A binder for this site has to cover exposed hydrocarbon while accommodating the charges around it. The target is the flavodoxin-like domain of pyruvate dehydrogenase [NADP(+)] from Cryptosporidium parvum. Its helical surface mixes nonpolar side chains with glutamate and lysine, and a nearby loop is rich in aspartate.

Target sequence: MHVLYGTETGNSEEVAQYIQSQLVSRGYSSSSLNLDDLDIDEFLNPDKFSTVIIVTSTSGQGEFPGSSGILYEALLKKHLENQDDKFCSFMRFGIFGLGDSNYVFFNEAAKKWDKLLLDCGAVRIGAVGMGDDQSEEKYETELIEWLPDYL

The starting design is an 80-residue minibinder: GDAERKAGLRAILKTLYPILKALAAANKSYRDQIREVEANNPPDNPKAIARLDYLKAEKGEVRRKIHVVQMMEIAILRQL

Predicted starting complex, target first:
Amino acid sequence: MHVLYGTETGNSEEVAQYIQSQLVSRGYSSSSLNLDDLDIDEFLNPDKFSTVIIVTSTSGQGEFPGSSGILYEALLKKHLENQDDKFCSFMRFGIFGLGDSNYVFFNEAAKKWDKLLLDCGAVRIGAVGMGDDQSEEKYETELIEWLPDYL
Amino acid sequence: GDAERKAGLRAILKTLYPILKALAAANKSYRDQIREVEANNPPDNPKAIARLDYLKAEKGEVRRKIHVVQMMEIAILRQL
Repeated sequence: MHVLYGTETGNSEEVAQYIQSQLVSRGYSSSSLNLDDLDIDEFLNPDKFSTVIIVTSTSGQGEFPGSSGILYEALLKKHLENQDDKFCSFMRFGIFGLGDSNYVFFNEAAKKWDKLLLDCGAVRIGAVGMGDDQSEEKYETELIEWLPDYL
Repeated sequence: GDAERKAGLRAILKTLYPILKALAAANKSYRDQIREVEANNPPDNPKAIARLDYLKAEKGEVRRKIHVVQMMEIAILRQL
């Protein structure tokens, strides 16, 4: 199970590494990978990414962090070209968002990934994790409650 | 009419495909060159640092163009 992250400042990478370490400590084979480093053909390889966790922040304008929007856009394009092709049906996934409820676009990137993968036929494990920088323990409160569904 | 409008949009979409294919190839080439420099040089080598700065900047320009082309394609596909 790989943990794929989209980050601007490194916070999503740190969360992804924490999740990956929890998986490894329980005997899973797991790695942490940047979404900026994946092309669409690699992401859609069922031998590599049959079960994934996506960890992503959202910019203040509701945009994807870093250049992770490039992979999202490639997948969305493929979906729009043939909406009946459920090309992610091999995939099970989880989503954890690093958001900030002071912004209108609260966890927008996470919500977009969730909707797109579901529309493309993937199956979500558990609920979308909605981390909030405004919470007393920031993302950790939600992360602790969300993570057990994946262990 | 609507059929003529959609035919025009499909024609535009066809011109974008080879552009995106070339940009994707350039992105992969810069990624491969960056990996090669990193694998073959100590991280504090000034010539390697300068080369990586150049390659990363060029890759960044290619990725901005990929984003623009993909957004144009998505906008067209939503009208079809």

The binder's second helix, from R63 to L77, lies along the target from S67 to E81. All structures and binding outcomes here come from computation, and none has been measured. Each variant is compared with the parent, meaning the best design so far.

Q: What does R63F do in the binder's second helix?

A: It is predicted to destabilize the complex severely. Binder R63 hydrogen-bonds to target S67 and to the backbone of D36 and S67, while resting against I70. Phenylalanine still touches target S67 and I70 but cannot form those bonds. Exchanging a flexible chain for a rigid ring probably costs more than a new salt bridge between binder R35 and target D37 repays.

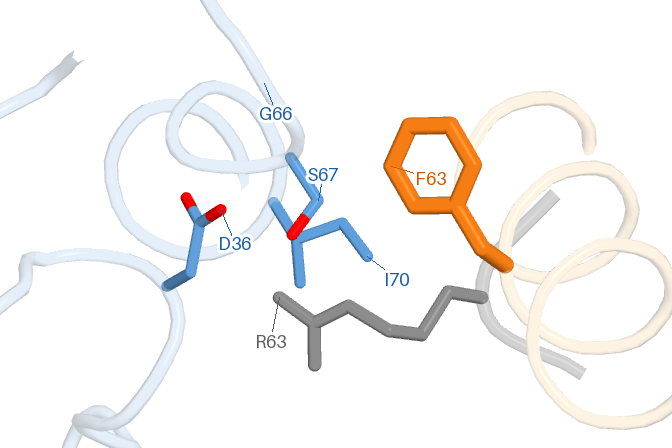
R63F beside target D36, G66, S67 and I70, with the old side chain gray, the new one orange and target residues blue. In every panel, a dashed line is a polar contact in that particular model; the text goes by what most predictions agree on, which may be fewer bonds.

Q: How does M71S fare, further along that helix?

A: Predicted binding diminishes sharply. In the parent, M71 lies against target E73. Serine is probably too short to supply that packing, although the variant has no reliable modelled placement in which to check.

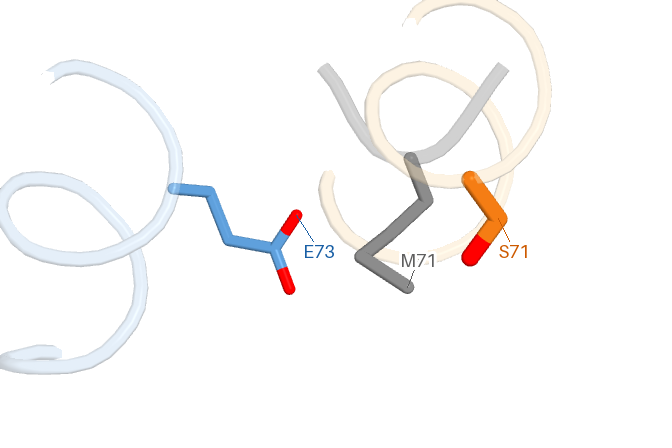
M71S shown with target E73.

Q: What follows from R31Y + I74H, a replacement in each helix?

A: The pair is predicted to destabilize the complex greatly. Binder R31 only grazes target D37 and D39, whereas I74 nestles against target E73, L76 and K77. A polar histidine may suit that patch poorly, but the variant's position is uncertain and neither replacement is tested alone.

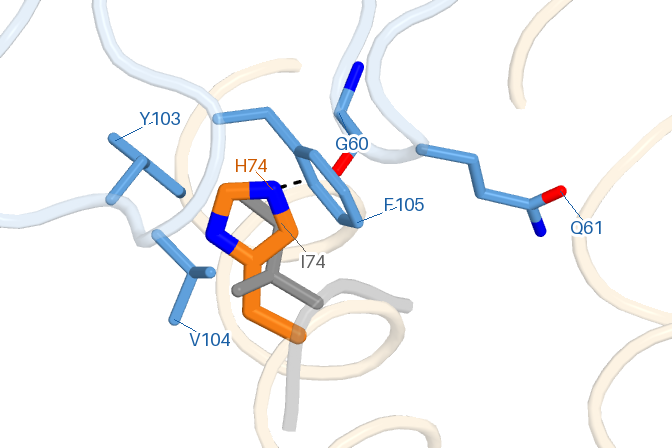
I74H with target G60, Q61, Y103, V104 and F105, the old binder overlaid on the new pose.

Q: And I66L + Q70M + E73Y + L77R, all in the second helix?

A: This set is predicted to diminish binding greatly, and no dependable arrangement emerges. In the parent, I66 touches target I70, Q70 hydrogen-bonds to target E73 and the I70 backbone, E73 forms a salt bridge with target K77, and L77 covers target K77, L80 and E81. The replacements remove an amide and a negative charge and put a positive charge where target K77 was packed. Any of these could contribute.

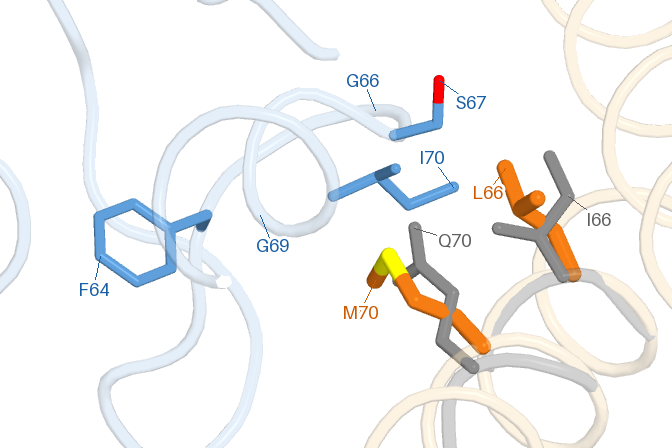
Q70M + I66L with target F64, G66, S67, G69 and I70, the old binder overlaid on the new pose.

Q: What is the effect of I66F alone?

A: It is predicted to destabilize the complex strongly. Binder I66 meets target I70 in a simple aliphatic contact. An aromatic ring may be too bulky there, though the variant cannot be positioned reliably enough to show a clash.

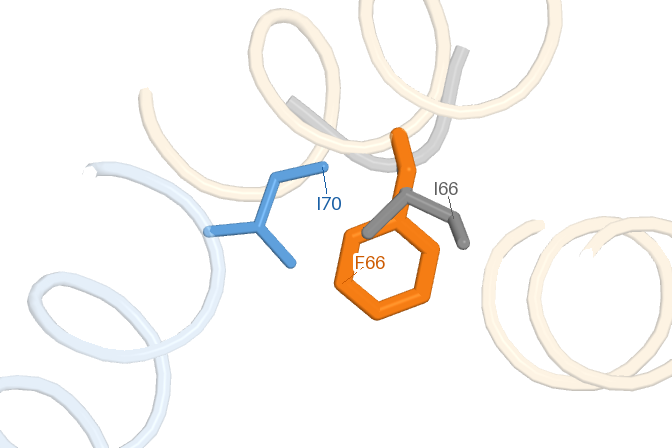
I66F shown with target I70.

Q: How does R35H + R63K compare with the parent?

A: Predicted binding is essentially unchanged, so the parent stays. In the first helix, binder R35 only brushes target D37, and histidine makes no lasting contact. Binder K63 gives up arginine's backbone hydrogen bonds but still bonds to target S67 and touches I70, suggesting that the backbone bonds are dispensable.

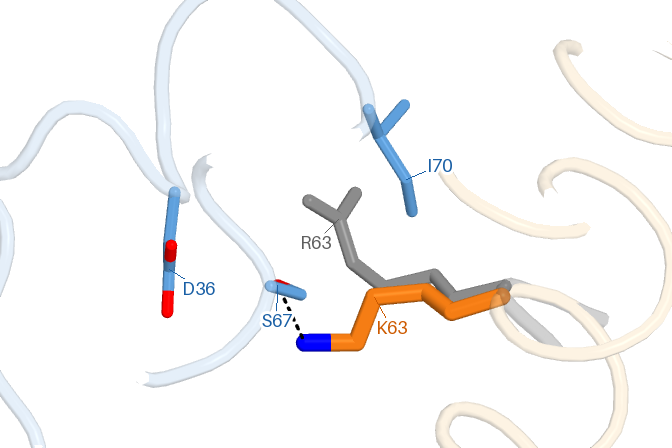
R63K beside target D36, S67 and I70.

Q: What comes of L20Y + R63Y + Q70Y + M71N?

A: Together they are predicted to diminish binding steeply. The binder shifts, and Y20 in its first helix hydrogen-bonds to target E73, while its N27 and R31 also gain bonds. However, binder positions 63, 67 and 70 lose their hydrogen bonds, and positions 66 and 71 lose their packing. Gains on the first helix apparently cannot offset disruption of the second.

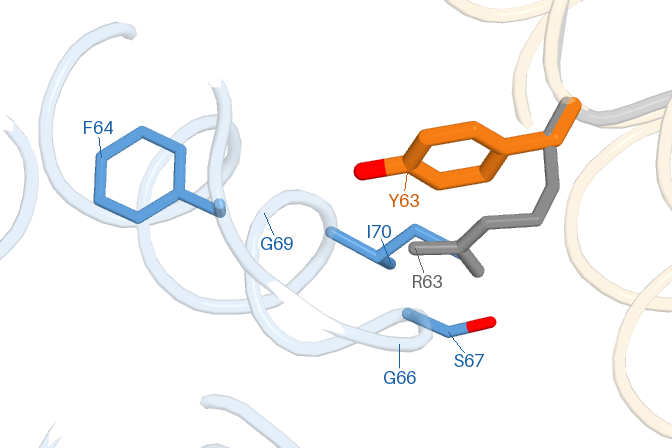
R63Y with target F64, G66, S67, G69 and I70, the old binder overlaid on the new pose.

Q: What does Q70L do by itself?

A: It is predicted to destabilize the complex. Binder Q70, midway along the contact face, hydrogen-bonds to target E73 and the backbone of I70. Leucine lies against target E73, A74 and K77 but has no amide to make those bonds. Binder I74 gains contact with target L80, while binder I66 loses touch with target I70. In this parent, the added packing seems not to make up for the losses.

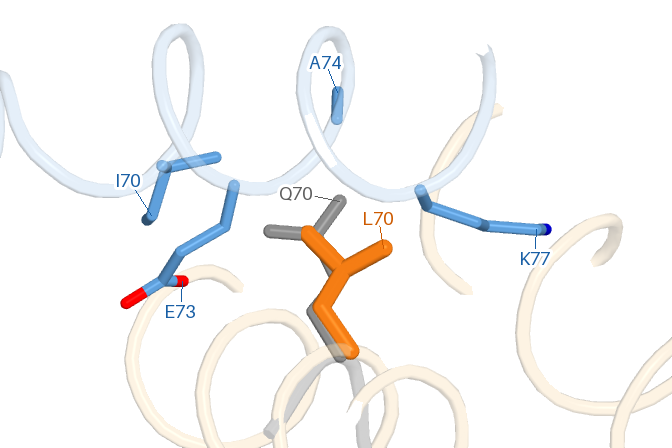
Q70L beside target I70, E73, A74 and K77.

Q: What about Y17R + R63Q?

A: The pair is predicted to boost binding, and this variant becomes the parent. Binder Q63 keeps a hydrogen bond to target S67 using a shorter, neutral side chain, but drops arginine's other contacts. Position 17, in the first helix, has no persistent target contact before or after. The contacts do not explain the gain, and neither replacement can take sole credit.

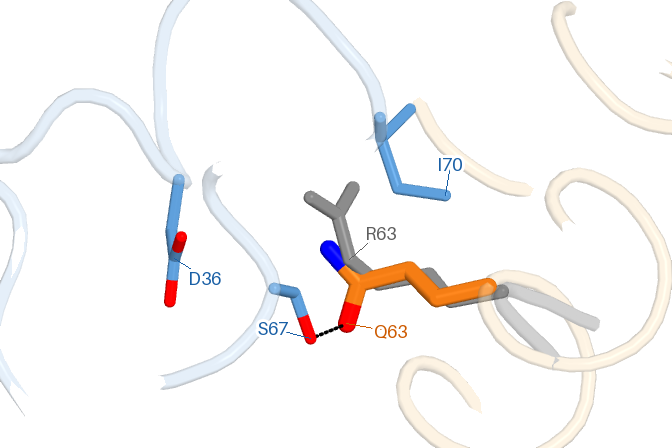
R63Q beside target D36, S67 and I70.

Q: How does this parent respond to K14A + R31I + Q63L + H67K?

A: Binding is predicted to diminish drastically, so none of the four is kept. In the parent, R31 now hydrogen-bonds to the backbone of target D37 and forms salt bridges with D39 and E42, all of which isoleucine forfeits. Binder L63 and K67 both settle against target I70, giving up hydrogen bonds to S67 and E73 respectively. Target E73 also loses its bond to binder Q70 and its packing with M71, while binder position 14 makes no lasting contact either way. The loss of so many polar interactions is a plausible cause, though no single replacement can be blamed.

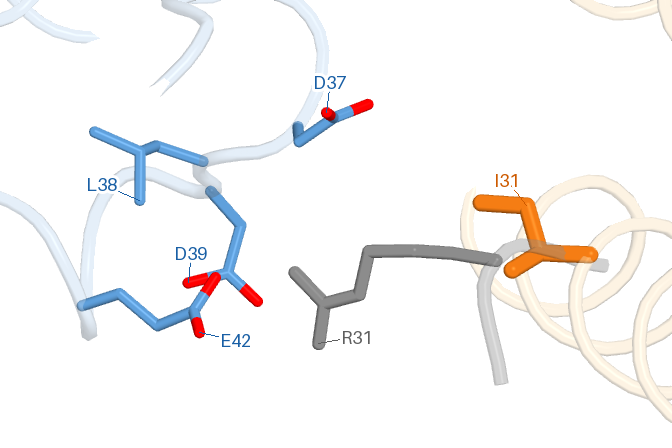
R31I beside target D37, L38, D39 and E42.

Q: What happens with K21D + R31I + I66L + Q70L?

A: The combination is predicted to stabilize the complex slightly, and all four replacements pass into the new parent. Binder I31 keeps only packing against target D37, but nearby K28 picks up a salt bridge with target D39. Binder L66 preserves the aliphatic contact with target I70, and L70 trades glutamine's hydrogen bonds for a place against target E73 and K77. That lysine gains contact with binder L20 and loses its salt bridge with binder E73. Position 21, in the first helix, has no regular partner on the target.

Q70L alone was unfavorable in an earlier parent, so either its effect depends on its surroundings or the other replacements outweigh it. The contacts do not settle which.

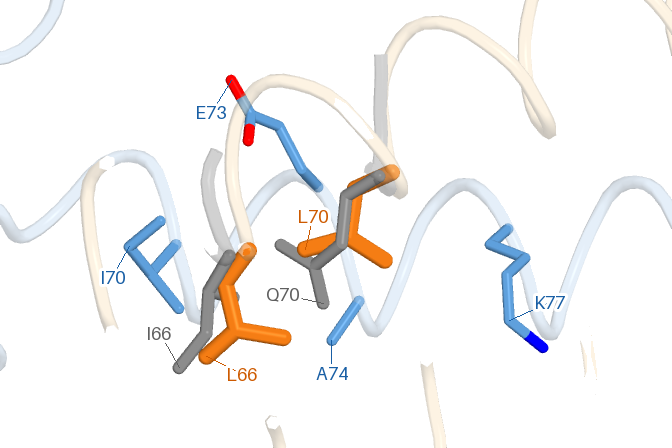
Q70L + I66L beside target I70, E73, A74 and K77.

Q: Where does D2E + D32Q + Q63M + R78L leave the design?

A: Predicted binding stays about level, and the parent is retained. Binder M63 loses the hydrogen bond to target S67 but fits against D36, S67 and I70. Near the end of the second helix, L78 rests on target L80, which arginine only skimmed. Positions 2 and 32 in the first helix make no sustained contact, and binder K28 moves its salt bridge from target D39 to D41. A flexible, unbranched chain at 63 may be able to substitute packing for the hydrogen bond, although the accompanying replacements could mask a cost.

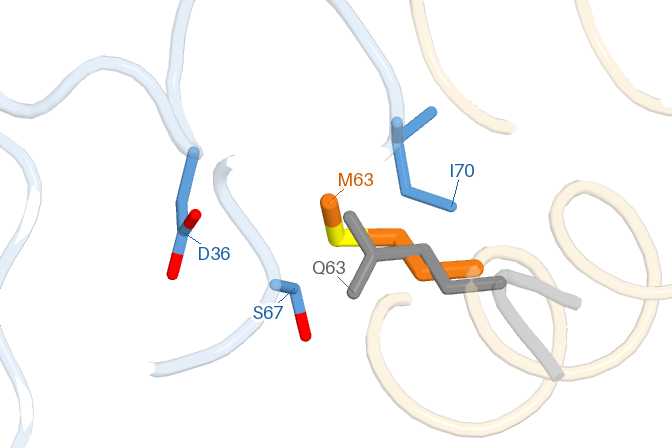
Q63M beside target D36, S67 and I70.

Q: What is the result of L70D?

A: This replacement is predicted to diminish binding and is not carried forward. Binder position 70 sits against two oppositely charged target residues, E73 and K77. Aspartate forms a salt bridge with the lysine but also brings a negative charge close to the glutamate. Binder M71 loses its packing against target E73 too, among other gains and losses. Repulsion, together with the cost of partly burying a carboxylate, probably outweighs the attraction.

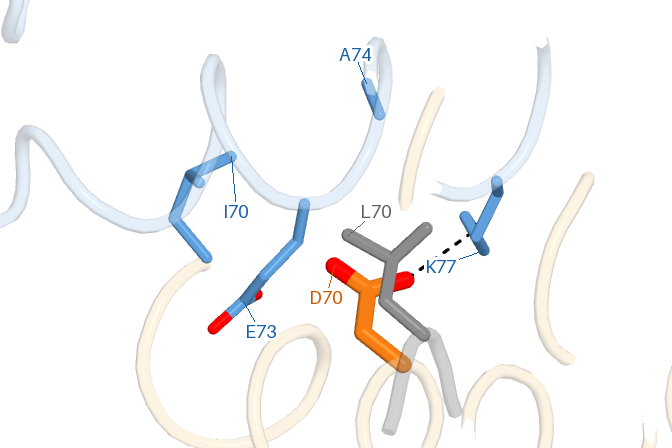
L70D beside target I70, E73, A74 and K77.

Q: How does K14A behave on its own?

A: It leaves the predicted stability of the complex much as it was, and the parent stands. Neither lysine nor alanine at this first-helix position holds a contact with the target, and the only difference is that binder L70 now touches target A74. This suggests that K14A was not the main trouble in the earlier variant that included it.

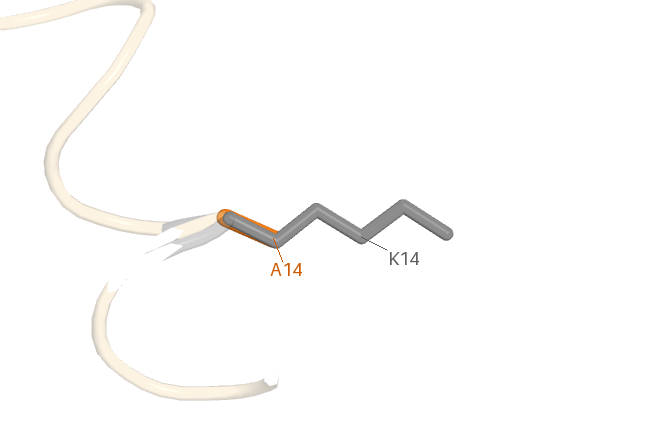
K14A on the binder, with no target residue near enough to be drawn.

Q: What does L20S do in the first helix?

A: It is predicted to boost binding, making this variant the parent. Binder L20 leans on target K77, whereas the smaller serine hydrogen-bonds to it. Binder E73 also regains its salt bridge with target K77 and no longer sits close to the negative charge of target E81. A small hydroxyl side chain may leave the lysine room to engage both polar partners, which leucine may have hindered.

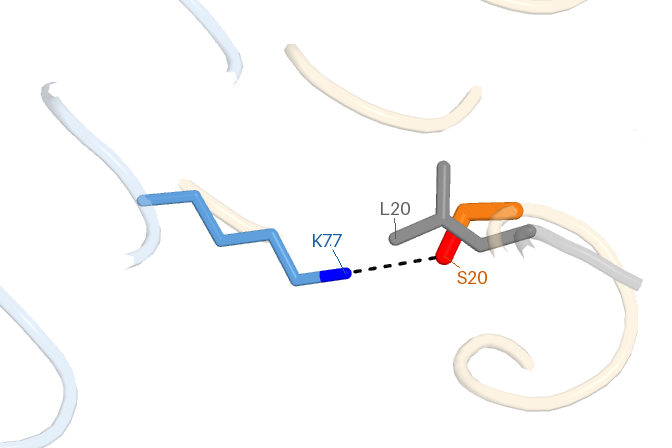
L20S shown with target K77.

The best design overall carries Y17R + L20S + K21D + R31I + R63Q + I66L + Q70L. It is predicted to bind far better than the starting design, and its interface is modelled with confidence.

Final sequence: GDAERKAGLRAILKTLRPISDALAAANKSYIDQIREVEANNPPDNPKAIARLDYLKAEKGEVQRKLHVVLMMEIAILRQL

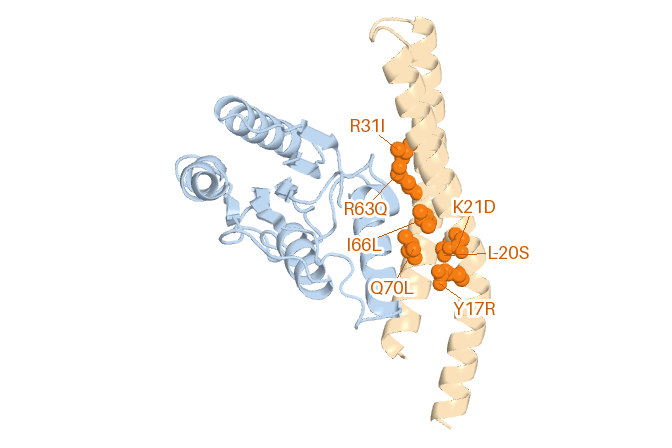
The whole final complex, with the target pale blue, the binder pale orange and the side chains that differ from the start as orange spheres.

The predictions favor a binder whose second helix lays nonaromatic, hydrophobic side chains along the target's helical surface. Binder L66 meets target I70, L70 and M71 lie against target E73, and I74 and L77 cover the stretch from target E73 to E81. Glutamate and lysine have hydrocarbon stems, so they can take this packing while their charged ends find polar partners. Here target E73 pairs with binder H67, and target K77 with binder S20 and E73. Single replacements support methionine over serine at 71 and serine over leucine at 20, while the evidence for binder positions 67, 73, 74 and 77 comes from contacts and combined replacements.

At binder position 63, beside target S67, the predictions favor a flexible, unbranched side chain. Glutamine is in the best design, and arginine, lysine and methionine appear to be tolerated. Position 70 can be glutamine or leucine, depending on context. Around the edge of the final model, basic binder residues meet the target's acids, R17 with E81, K28 with D39, R35 with E42 and K59 with D37, though none of these pairs is tested alone.

The choices to avoid, by these predictions, are aromatic rings at binder positions 63 and 66, a short polar side chain at 71, and a negative charge at 70, where reaching target K77 also means approaching target E73.